Side-chain changes in a minibinder against a cyanobacterial acyltransferase

The site on 1-acyl-sn-glycerol-3-phosphate acyltransferase from Cyanophyceae posed a mixed chemical problem. Its helices presented aromatic and aliphatic side chains, while nearby loops carried polar and charged groups. A binder had to cover the greasy surface without stripping water from charges and leaving them unpaired.

Target sequence: MTHSPLAIDPSVIGPSRVSPWLIKLIYPLGTKFLHWYFGSINIHGQENLPRSGPVILAPTHRSRWDAILLSLAAGRGVTGRDLRFMVAVTEVQGLQGWFIRHLGGFPVDVKRPEISSLSYSVQLLQAGEMLVIFPEGGIFRDQQMVHPLKRGIGRIAMEVCKQDPSNPVQVIPVTIAYGDPYPHKGTTVEINFGRGIAAKDYDPSTIKASSQKLTHCLAQRMQSLYSPEEGHLCRAIAASGI

Starting 76-residue binder: NDKKEESLQKLKDILEEFFEYLGVFQVGLILATAISLERGPDSFEELFKKFFAEFDSQVAQFFSRFEEELKNYLNN

This is the structural model for those sequences.
Amino acid sequence: MTHSPLAIDPSVIGPSRVSPWLIKLIYPLGTKFLHWYFGSINIHGQENLPRSGPVILAPTHRSRWDAILLSLAAGRGVTGRDLRFMVAVTEVQGLQGWFIRHLGGFPVDVKRPEISSLSYSVQLLQAGEMLVIFPEGGIFRDQQMVHPLKRGIGRIAMEVCKQDPSNPVQVIPVTIAYGDPYPHKGTTVEINFGRGIAAKDYDPSTIKASSQKLTHCLAQRMQSLYSPEEGHLCRAIAASGI
Amino acid sequence: NDKKEESLQKLKDILEEFFEYLGVFQVGLILATAISLERGPDSFEELFKKFFAEFDSQVAQFFSRFEEELKNYLNN
Repeated sequence: MTHSPLAIDPSVIGPSRVSPWLIKLIYPLGTKFLHWYFGSINIHGQENLPRSGPVILAPTHRSRWDAILLSLAAGRGVTGRDLRFMVAVTEVQGLQGWFIRHLGGFPVDVKRPEISSLSYSVQLLQAGEMLVIFPEGGIFRDQQMVHPLKRGIGRIAMEVCKQDPSNPVQVIPVTIAYGDPYPHKGTTVEINFGRGIAAKDYDPSTIKASSQKLTHCLAQRMQSLYSPEEGHLCRAIAASGI
Repeated sequence: NDKKEESLQKLKDILEEFFEYLGVFQVGLILATAISLERGPDSFEELFKKFFAEFDSQVAQFFSRFEEELKNYLNN
């Protein structure tokens, strides 16, 4: 019981709880249902998703549908890999928790979120898992603007490299956009996977500064996926302050 | 007036968010059925209890938010 770091449910540390039979049933029926429910689901940049090795997917968060759509766009049917979602311990209860656990999610202790989420995230990435972190920290109903990113995702990536400088972890910017802020039947969906940011390109000996630089690069790349020309202009302006 | 229009938009937003939740809830029911077929009826009872608790909580929260904003609308 107390042998788990940070007193987290032991089921989080092991393999995904998504059964092979559930995957075989979910993927064909789920794909058919989602395409029936949404007017269109357009997915771009799946070639940027590594088939092996540690990955952090960093999507915008715009709807309660996001995790389901990401699992379809980047999960076992596409990459051969299960997604691991970072969620609050309270979110693994009830219906929402059930979804998350059976889509590969894992809980963290919300009372000590920085310690528990950092430790588990690093362990999963050292094990070569594909981790999903929503870096904006909540669901935002406006499209096309990336909200300020929380610092945790850069900290996790840089901590992995500090502990193992040869670790090839990449942070993949992802945008999810809906034709309606409150998706419903017939809503269009746009999912874009950007080029990875290699955490090893940053200096792990200056972990706070490197985390901030990585997070800034991530925010700019996420923004360019929403509005490529506007994102490029913003990146150029920000880089000029060198 | 402008405050009444703001409240009406908020009421609409609350309803749209609730319908988004219901859509995701439908997927949960499908998944719960699939897991029950795989693991047996004892797993269904546990999941069913969790579904009721979550649904009741969400409905209560949406109703509370809607009622409060409806009061704002009617008082302007």

All structures and outcomes here were predicted by computation and judged at the interface, with nothing measured. Each variant was made from the best design so far, called the baseline, and compared with it.

Ala32Gln, in the binder's first helix, made predicted binding much stronger. Alanine had no consistent partner, whereas glutamine lay against target Trp98 and hydrogen-bonded to it. The longer, polar side chain probably made good use of the indole, outweighing lost contacts elsewhere, including that of binder Leu47 with the same tryptophan. This variant became the baseline.

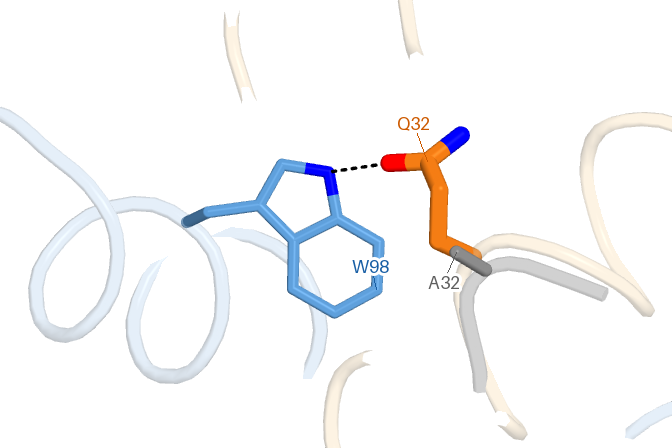
Ala32Gln beside target Trp98, with the old side chain in gray, the new one in orange and the target in blue. Each close-up shows one of several predicted models, with close polar atoms joined by dashes; a bond that most other predictions lack is treated as absent in the text.

Phe25Tyr, also in the first helix, greatly reduced predicted binding and was not kept. Phenylalanine had rested against target Leu95, and the variant could not be placed reliably on the target. The added hydroxyl may have been costly to bury beside a leucine, which offers no side-chain hydrogen bond.

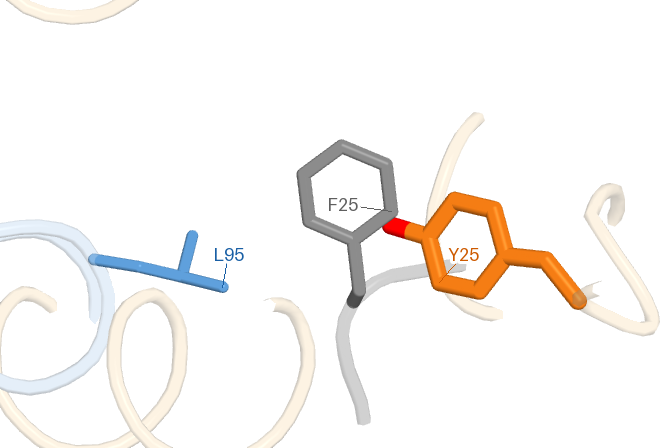
Phe25Tyr near target Leu95, with the variant laid onto the baseline pose.

The combination of Asp13Met, Phe25Leu and Phe51Leu was far inferior by the score. In the baseline, binder Asp13 touched target Tyr182, both phenylalanines met target Leu95, and Phe51, on the second helix, also met target Trp98. No dependable complex emerged. Shrinking both rings plausibly loosened the hydrophobic packing, but no single mutation could be blamed.

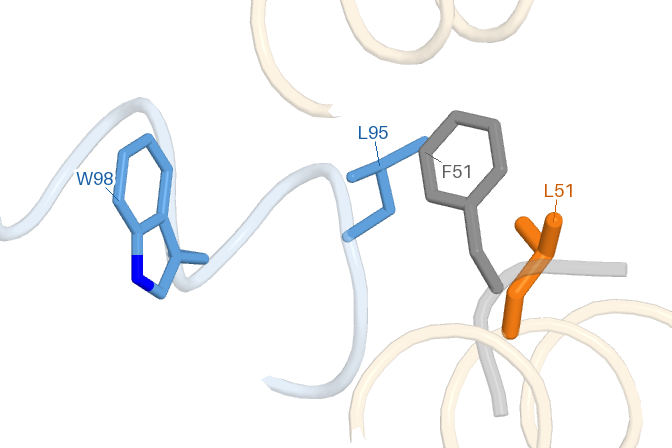
Phe51Leu with target Leu95 and Trp98.

Predicted binding was weaker with Ile35Trp, late in the first helix. Tryptophan kept isoleucine's contacts with target Trp98 and His102 and added Leu22, but binder Tyr21 lost touch with target Leu95. The bulky ring may have nudged the helix, trading a local gain for a poorer fit farther along. Isoleucine stayed.

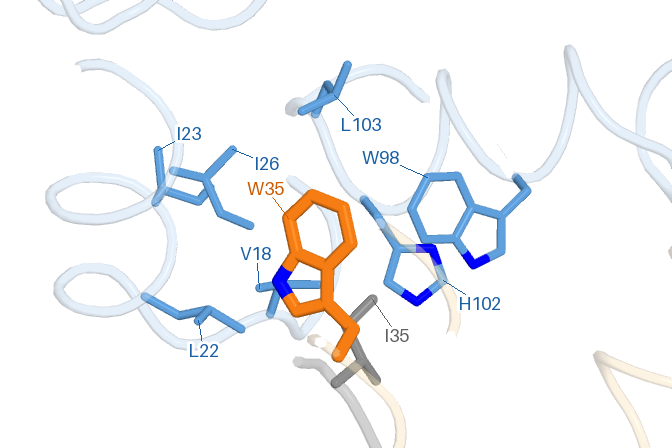
Ile35Trp among target residues including Leu22, Trp98 and His102.

Phe51Lys reduced predicted binding. Phenylalanine had covered target Leu95 and Trp98, while lysine found no lasting contact. The binder shifted, separating its Tyr21 from target Leu95 and its Val24 and Val27 from target Phe99. This suggested that the ring helped seat the first helix as well, a job poorly suited to a flexible, charged chain.

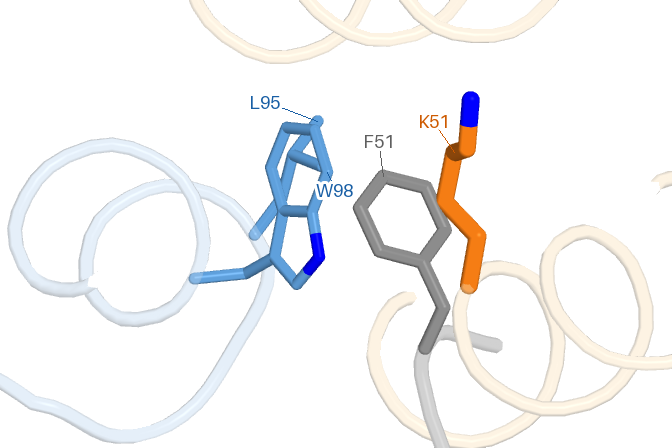
Phe51Lys with target Leu95 and Trp98.

With Val24Met, midway along the first helix, predicted binding was much weaker. Methionine retained valine's contacts with target Arg64, Trp65 and Phe99 and reached Gln96. Despite gains elsewhere, binder Glu20 and Tyr21 no longer nestled against target Arg64, and Glu20 lost its hydrogen bond to that residue's backbone. The longer chain apparently disturbed the neighboring polar network.

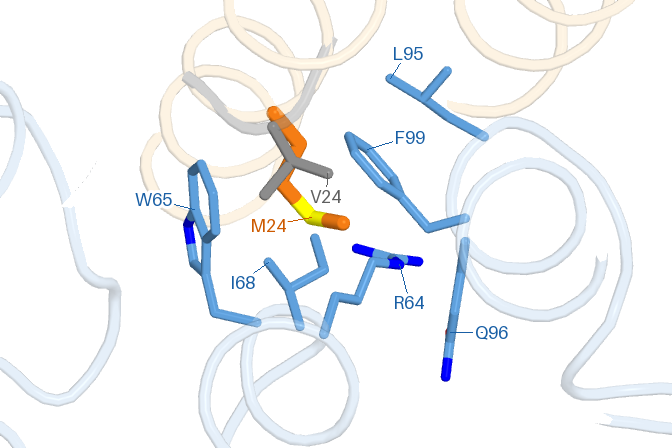
Val24Met among target residues including Arg64, Trp65, Gln96 and Phe99.

Glu54Leu, in the second helix, was far inferior by the score. Glutamate had lain against target Gly94, in a loop, and the leucine variant had no trustworthy binding mode. That modest contact did not explain so large a loss.

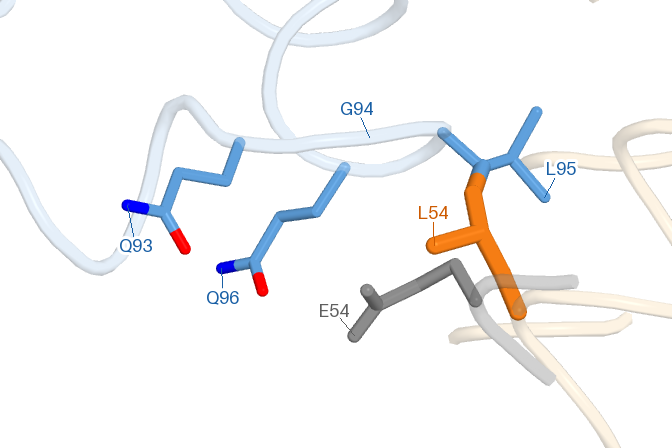
Glu54Leu beside target Gln93, Gly94, Leu95 and Gln96.

Together, Leu31Phe, Ile35Lys and Glu38Arg sharply reduced predicted binding. Binder Leu31 had sat among target Ile26, Trp98 and Phe99, binder Ile35 had met target Trp98 and His102, and binder Glu38 had hydrogen-bonded to target Ser19. The variant's placement was uncertain. Extra bulk or new positive charge along this largely nonpolar stretch could have been responsible.

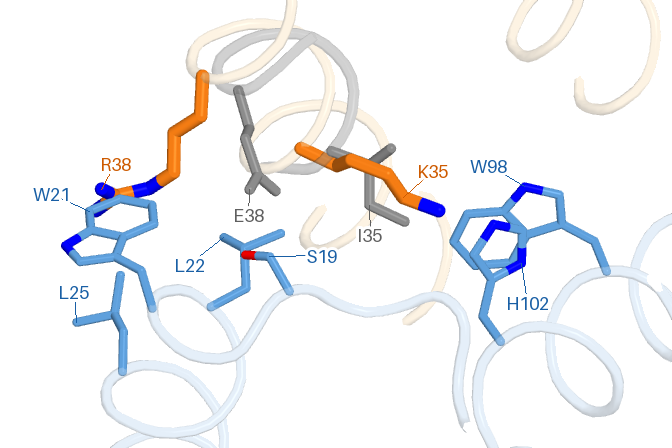
Glu38Arg and Ile35Lys laid onto the baseline pose, near target Ser19, Leu22, Trp98 and His102.

A variant carrying Val27Leu, Gly28Ala and Glu54Ile showed much weaker predicted binding, and no reliable complex was obtained. Binder Val27 had contacted target Phe33, Trp65 and Phe99, while binder Gly28 grazed target Trp98 and Phe99. Even a methyl group might have crowded those rings, but its effect could not be separated from the other mutations, including the one beside target Gly94.

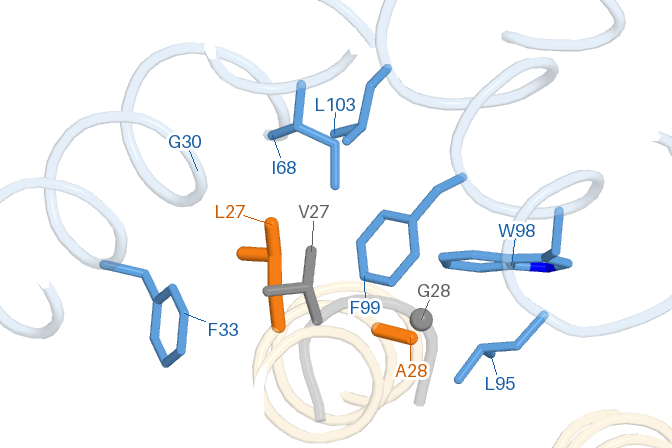
Val27Leu and Gly28Ala among target residues including Phe33, Trp98 and Phe99.

Gly23Trp with Gln32Tyr and Ile35Val was far inferior by the score. Binder Gly23 had only brushed target Tyr37 and Trp65, and there may have been no room for an indole. The other mutations removed the glutamine that hydrogen-bonded to target Trp98 and shortened another neighbor of that ring. With no convincing pose, the cause remained unresolved.

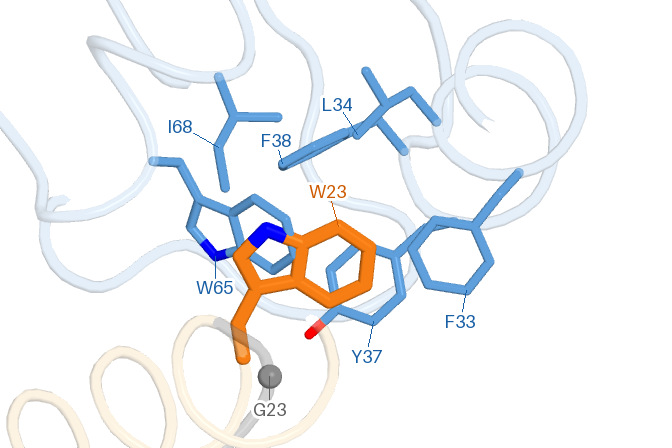
Gly23Trp laid onto the baseline pose, near target Phe33, Tyr37 and Trp65.

Val27Leu alone improved predicted binding. Leucine kept valine's contacts with target Phe33, Trp65 and Phe99 and extended to Ile68. Binder Gln26 and Ile30 also met target Phe33, and binder Leu31 reached target Leu29, although the hydrogen bond from binder Glu38 to target Ser19 disappeared. The extra carbon seemed to fill the hydrophobic hollow better, so leucine by itself was unlikely to explain the earlier loss in combination. It joined Gln32 in the baseline.

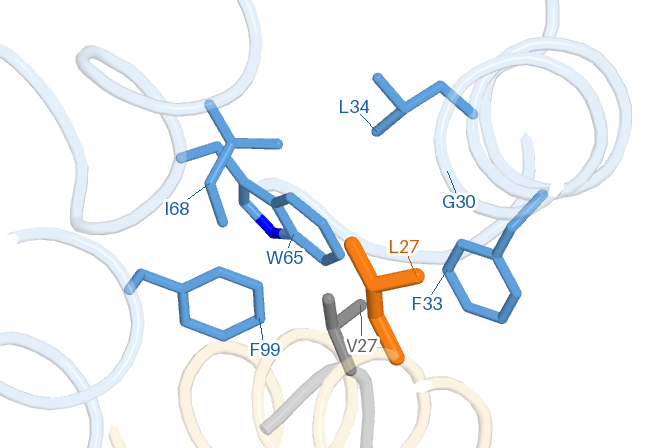
Val27Leu among target residues including Phe33, Trp65, Ile68 and Phe99.

Predicted binding became much weaker with Glu20Ser, Leu27Trp and Glu38Ser, all in the first helix. Binder Glu20 had formed salt bridges with target Arg64 and Arg141, which a short, neutral serine could not replace. Tryptophan may also have overfilled the hollow occupied by Leu27, while binder Glu38 had touched only target Trp21. The variant could not be positioned with confidence, leaving each mutation's share unknown.

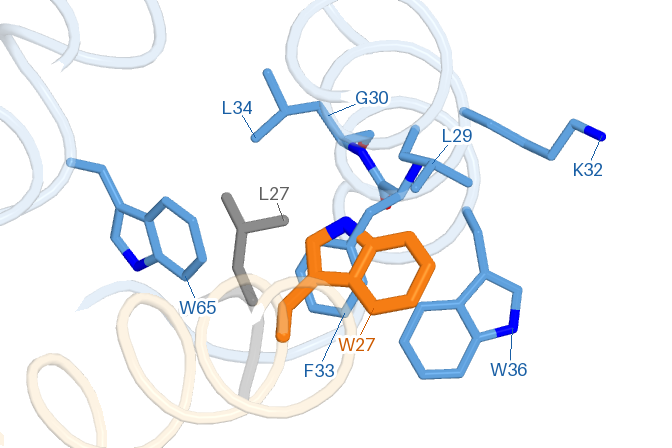
Leu27Trp laid onto the baseline pose, near target Leu29, Phe33 and Trp65.

Glu54Ile on its own greatly reduced predicted binding. As with leucine, replacing the glutamate next to target Gly94 left no credible complex. A nonpolar residue here seemed poorly tolerated in this baseline, for reasons the contacts did not reveal.

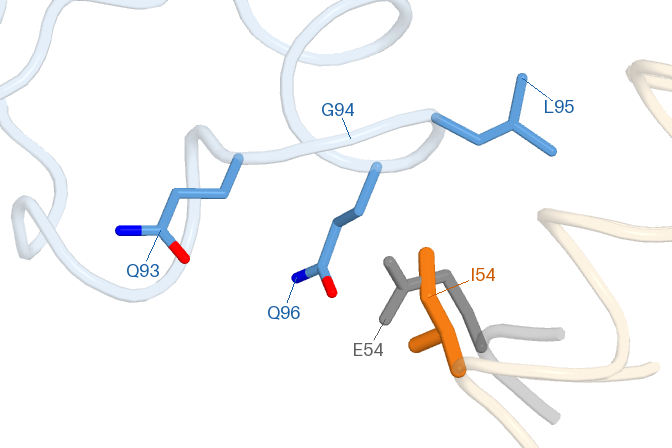
Glu54Ile beside target Gln93, Gly94, Leu95 and Gln96.

Combining Glu16Arg, Phe19Gly and Glu54Ile made predicted binding stronger. Binder Glu16 had sat near the like charge of target Asp180, and arginine turned that pairing into a salt bridge while staying against target Tyr182. Binder Gly19 gave up phenylalanine's marginal contact with target Tyr37. Binder Ile54 now reached target Leu95 and Trp98 as well as Gly94, and binder Gln58 hydrogen-bonded to the Leu95 backbone. Charge reversal may have secured a pose in which isoleucine became useful, but it was never separated from the removal of Phe19. All three mutations entered the baseline.

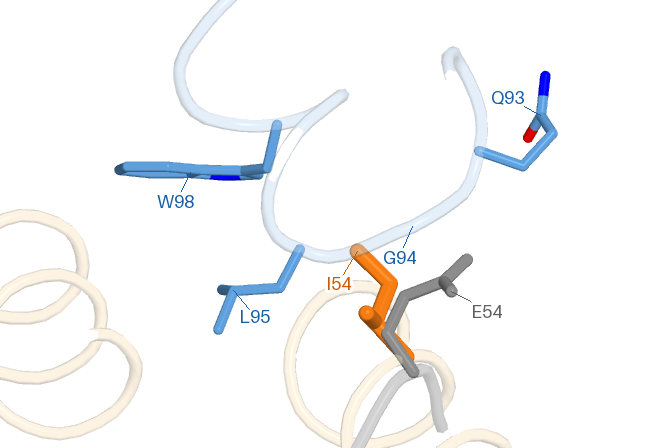
Glu54Ile beside target Gln93, Gly94, Leu95 and Trp98.

Glu20Trp was far inferior to this baseline by the score. Glutamate had paired with target Arg64 and Arg141 and hydrogen-bonded to target Ser63 and the Arg64 backbone. Tryptophan gave no well-defined complex, probably because a large neutral ring could not stand in for a carboxylate in this positively charged niche.

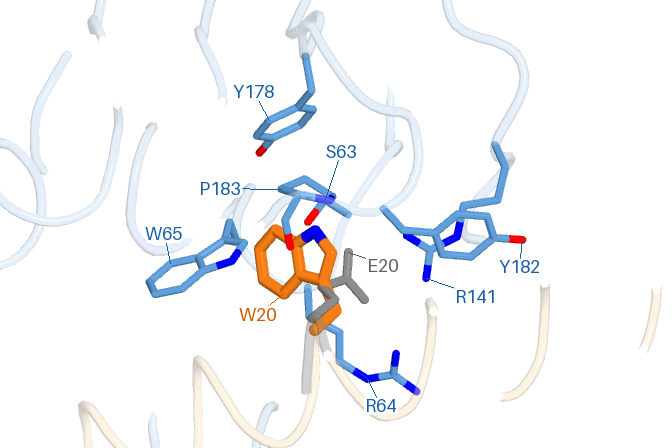
Glu20Trp laid onto the baseline pose, near target Ser63, Arg64 and Arg141.

Glu17Arg, Leu31Val and Phe62Leu together left predicted binding much weaker, with the binder's position uncertain. Binder Glu17 had formed a salt bridge with target Arg64, so arginine there would probably be repelled. Valine shortened a side chain that had reached target Ile26, Leu29 and Trp98, whereas binder Phe62 had only skimmed target Arg64. Repulsion and lost packing were both plausible causes.

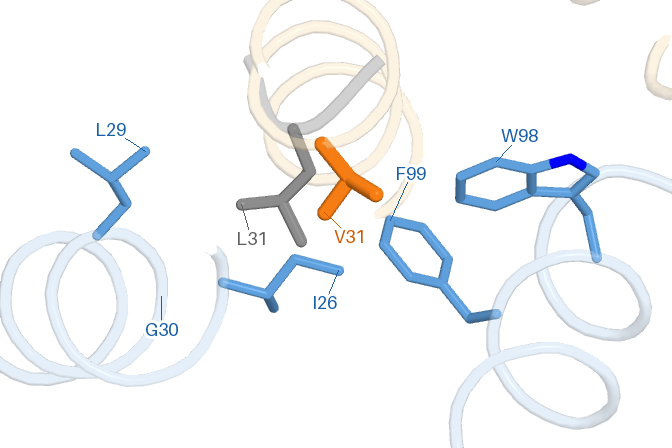
Leu31Val among target residues including Ile26, Leu29 and Trp98.

Ala34Arg, in the first helix, left predicted binding essentially unchanged. Alanine had made glancing contact with target Leu25 and Leu29. Arginine lay along Leu29 but formed no salt bridge, consistent with an edge position where its charge could remain in water. The baseline kept alanine.

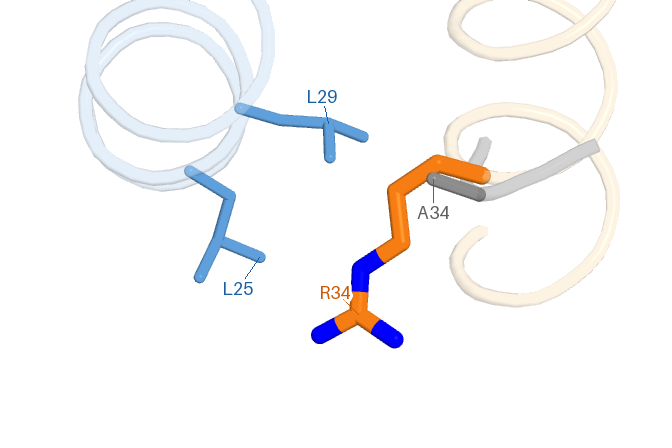
Ala34Arg with target Leu25 and Leu29.

The variant with Val24Leu, Glu38Ala and Gln58Asp was about level with the baseline by the score. Binder Leu24 kept target Arg64, Trp65 and Phe99 as neighbors and exchanged Leu95 for Ile68. Binder residue 38 remained peripheral, and Asp58 preserved the hydrogen bond to the backbone of target Leu95. Some packing against target Ser63 and Arg64 was lost, but binder Glu20 held its hydrogen bonds, which may explain the contrast with Val24Met. These mutations were not carried forward.

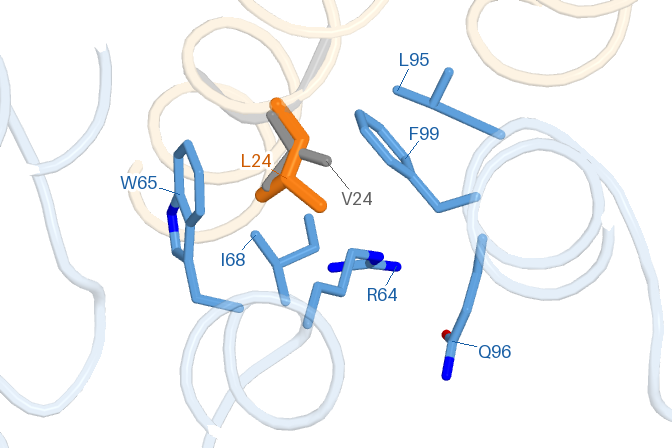
Val24Leu among target residues including Arg64, Trp65, Ile68 and Phe99.

The best design overall carried Glu16Arg, Phe19Gly, Val27Leu, Ala32Gln and Glu54Ile, and its predicted binding was much stronger than that of the starting binder.

Its sequence: NDKKEESLQKLKDILREFGEYLGVFQLGLILQTAISLERGPDSFEELFKKFFAIFDSQVAQFFSRFEEELKNYLNN

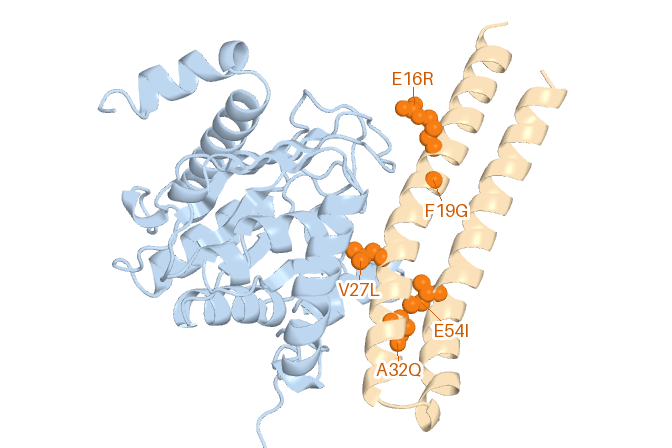
The whole complex, with the target in pale blue, the binder in pale orange and side chains that differ from the start as orange spheres.

At the target's charged loops, the predictions favored complementary charges on the binder: Glu20 facing target Arg64 and Arg141, Glu17 beside target Arg64, and Arg16 opposite target Asp180. The evidence for positions 16 and 17 came only from combined mutations. Across the hydrophobic surface, they favored medium aliphatic side chains at binder positions 24, 27, 31 and 35, with leucine preferred to valine at 27. Binder Phe25 and Phe51 suited target Leu95, and binder Gln32 offered target Trp98 both packing and a hydrogen bond. Isoleucine at binder position 54 was favored only alongside Arg16 and Gly19.

In the binder, the predictions argued against trading the carboxylate at 20 for a bulky ring, adding a hydroxyl at 25 or a positive charge at 51, and placing methionine at 24 or tryptophan at 35. Less directly, they supported keeping glycine at 23 and 28. Larger side chains tended to be favored only where they added contact while leaving the packing around target Leu95 and the polar network around target Arg64 intact.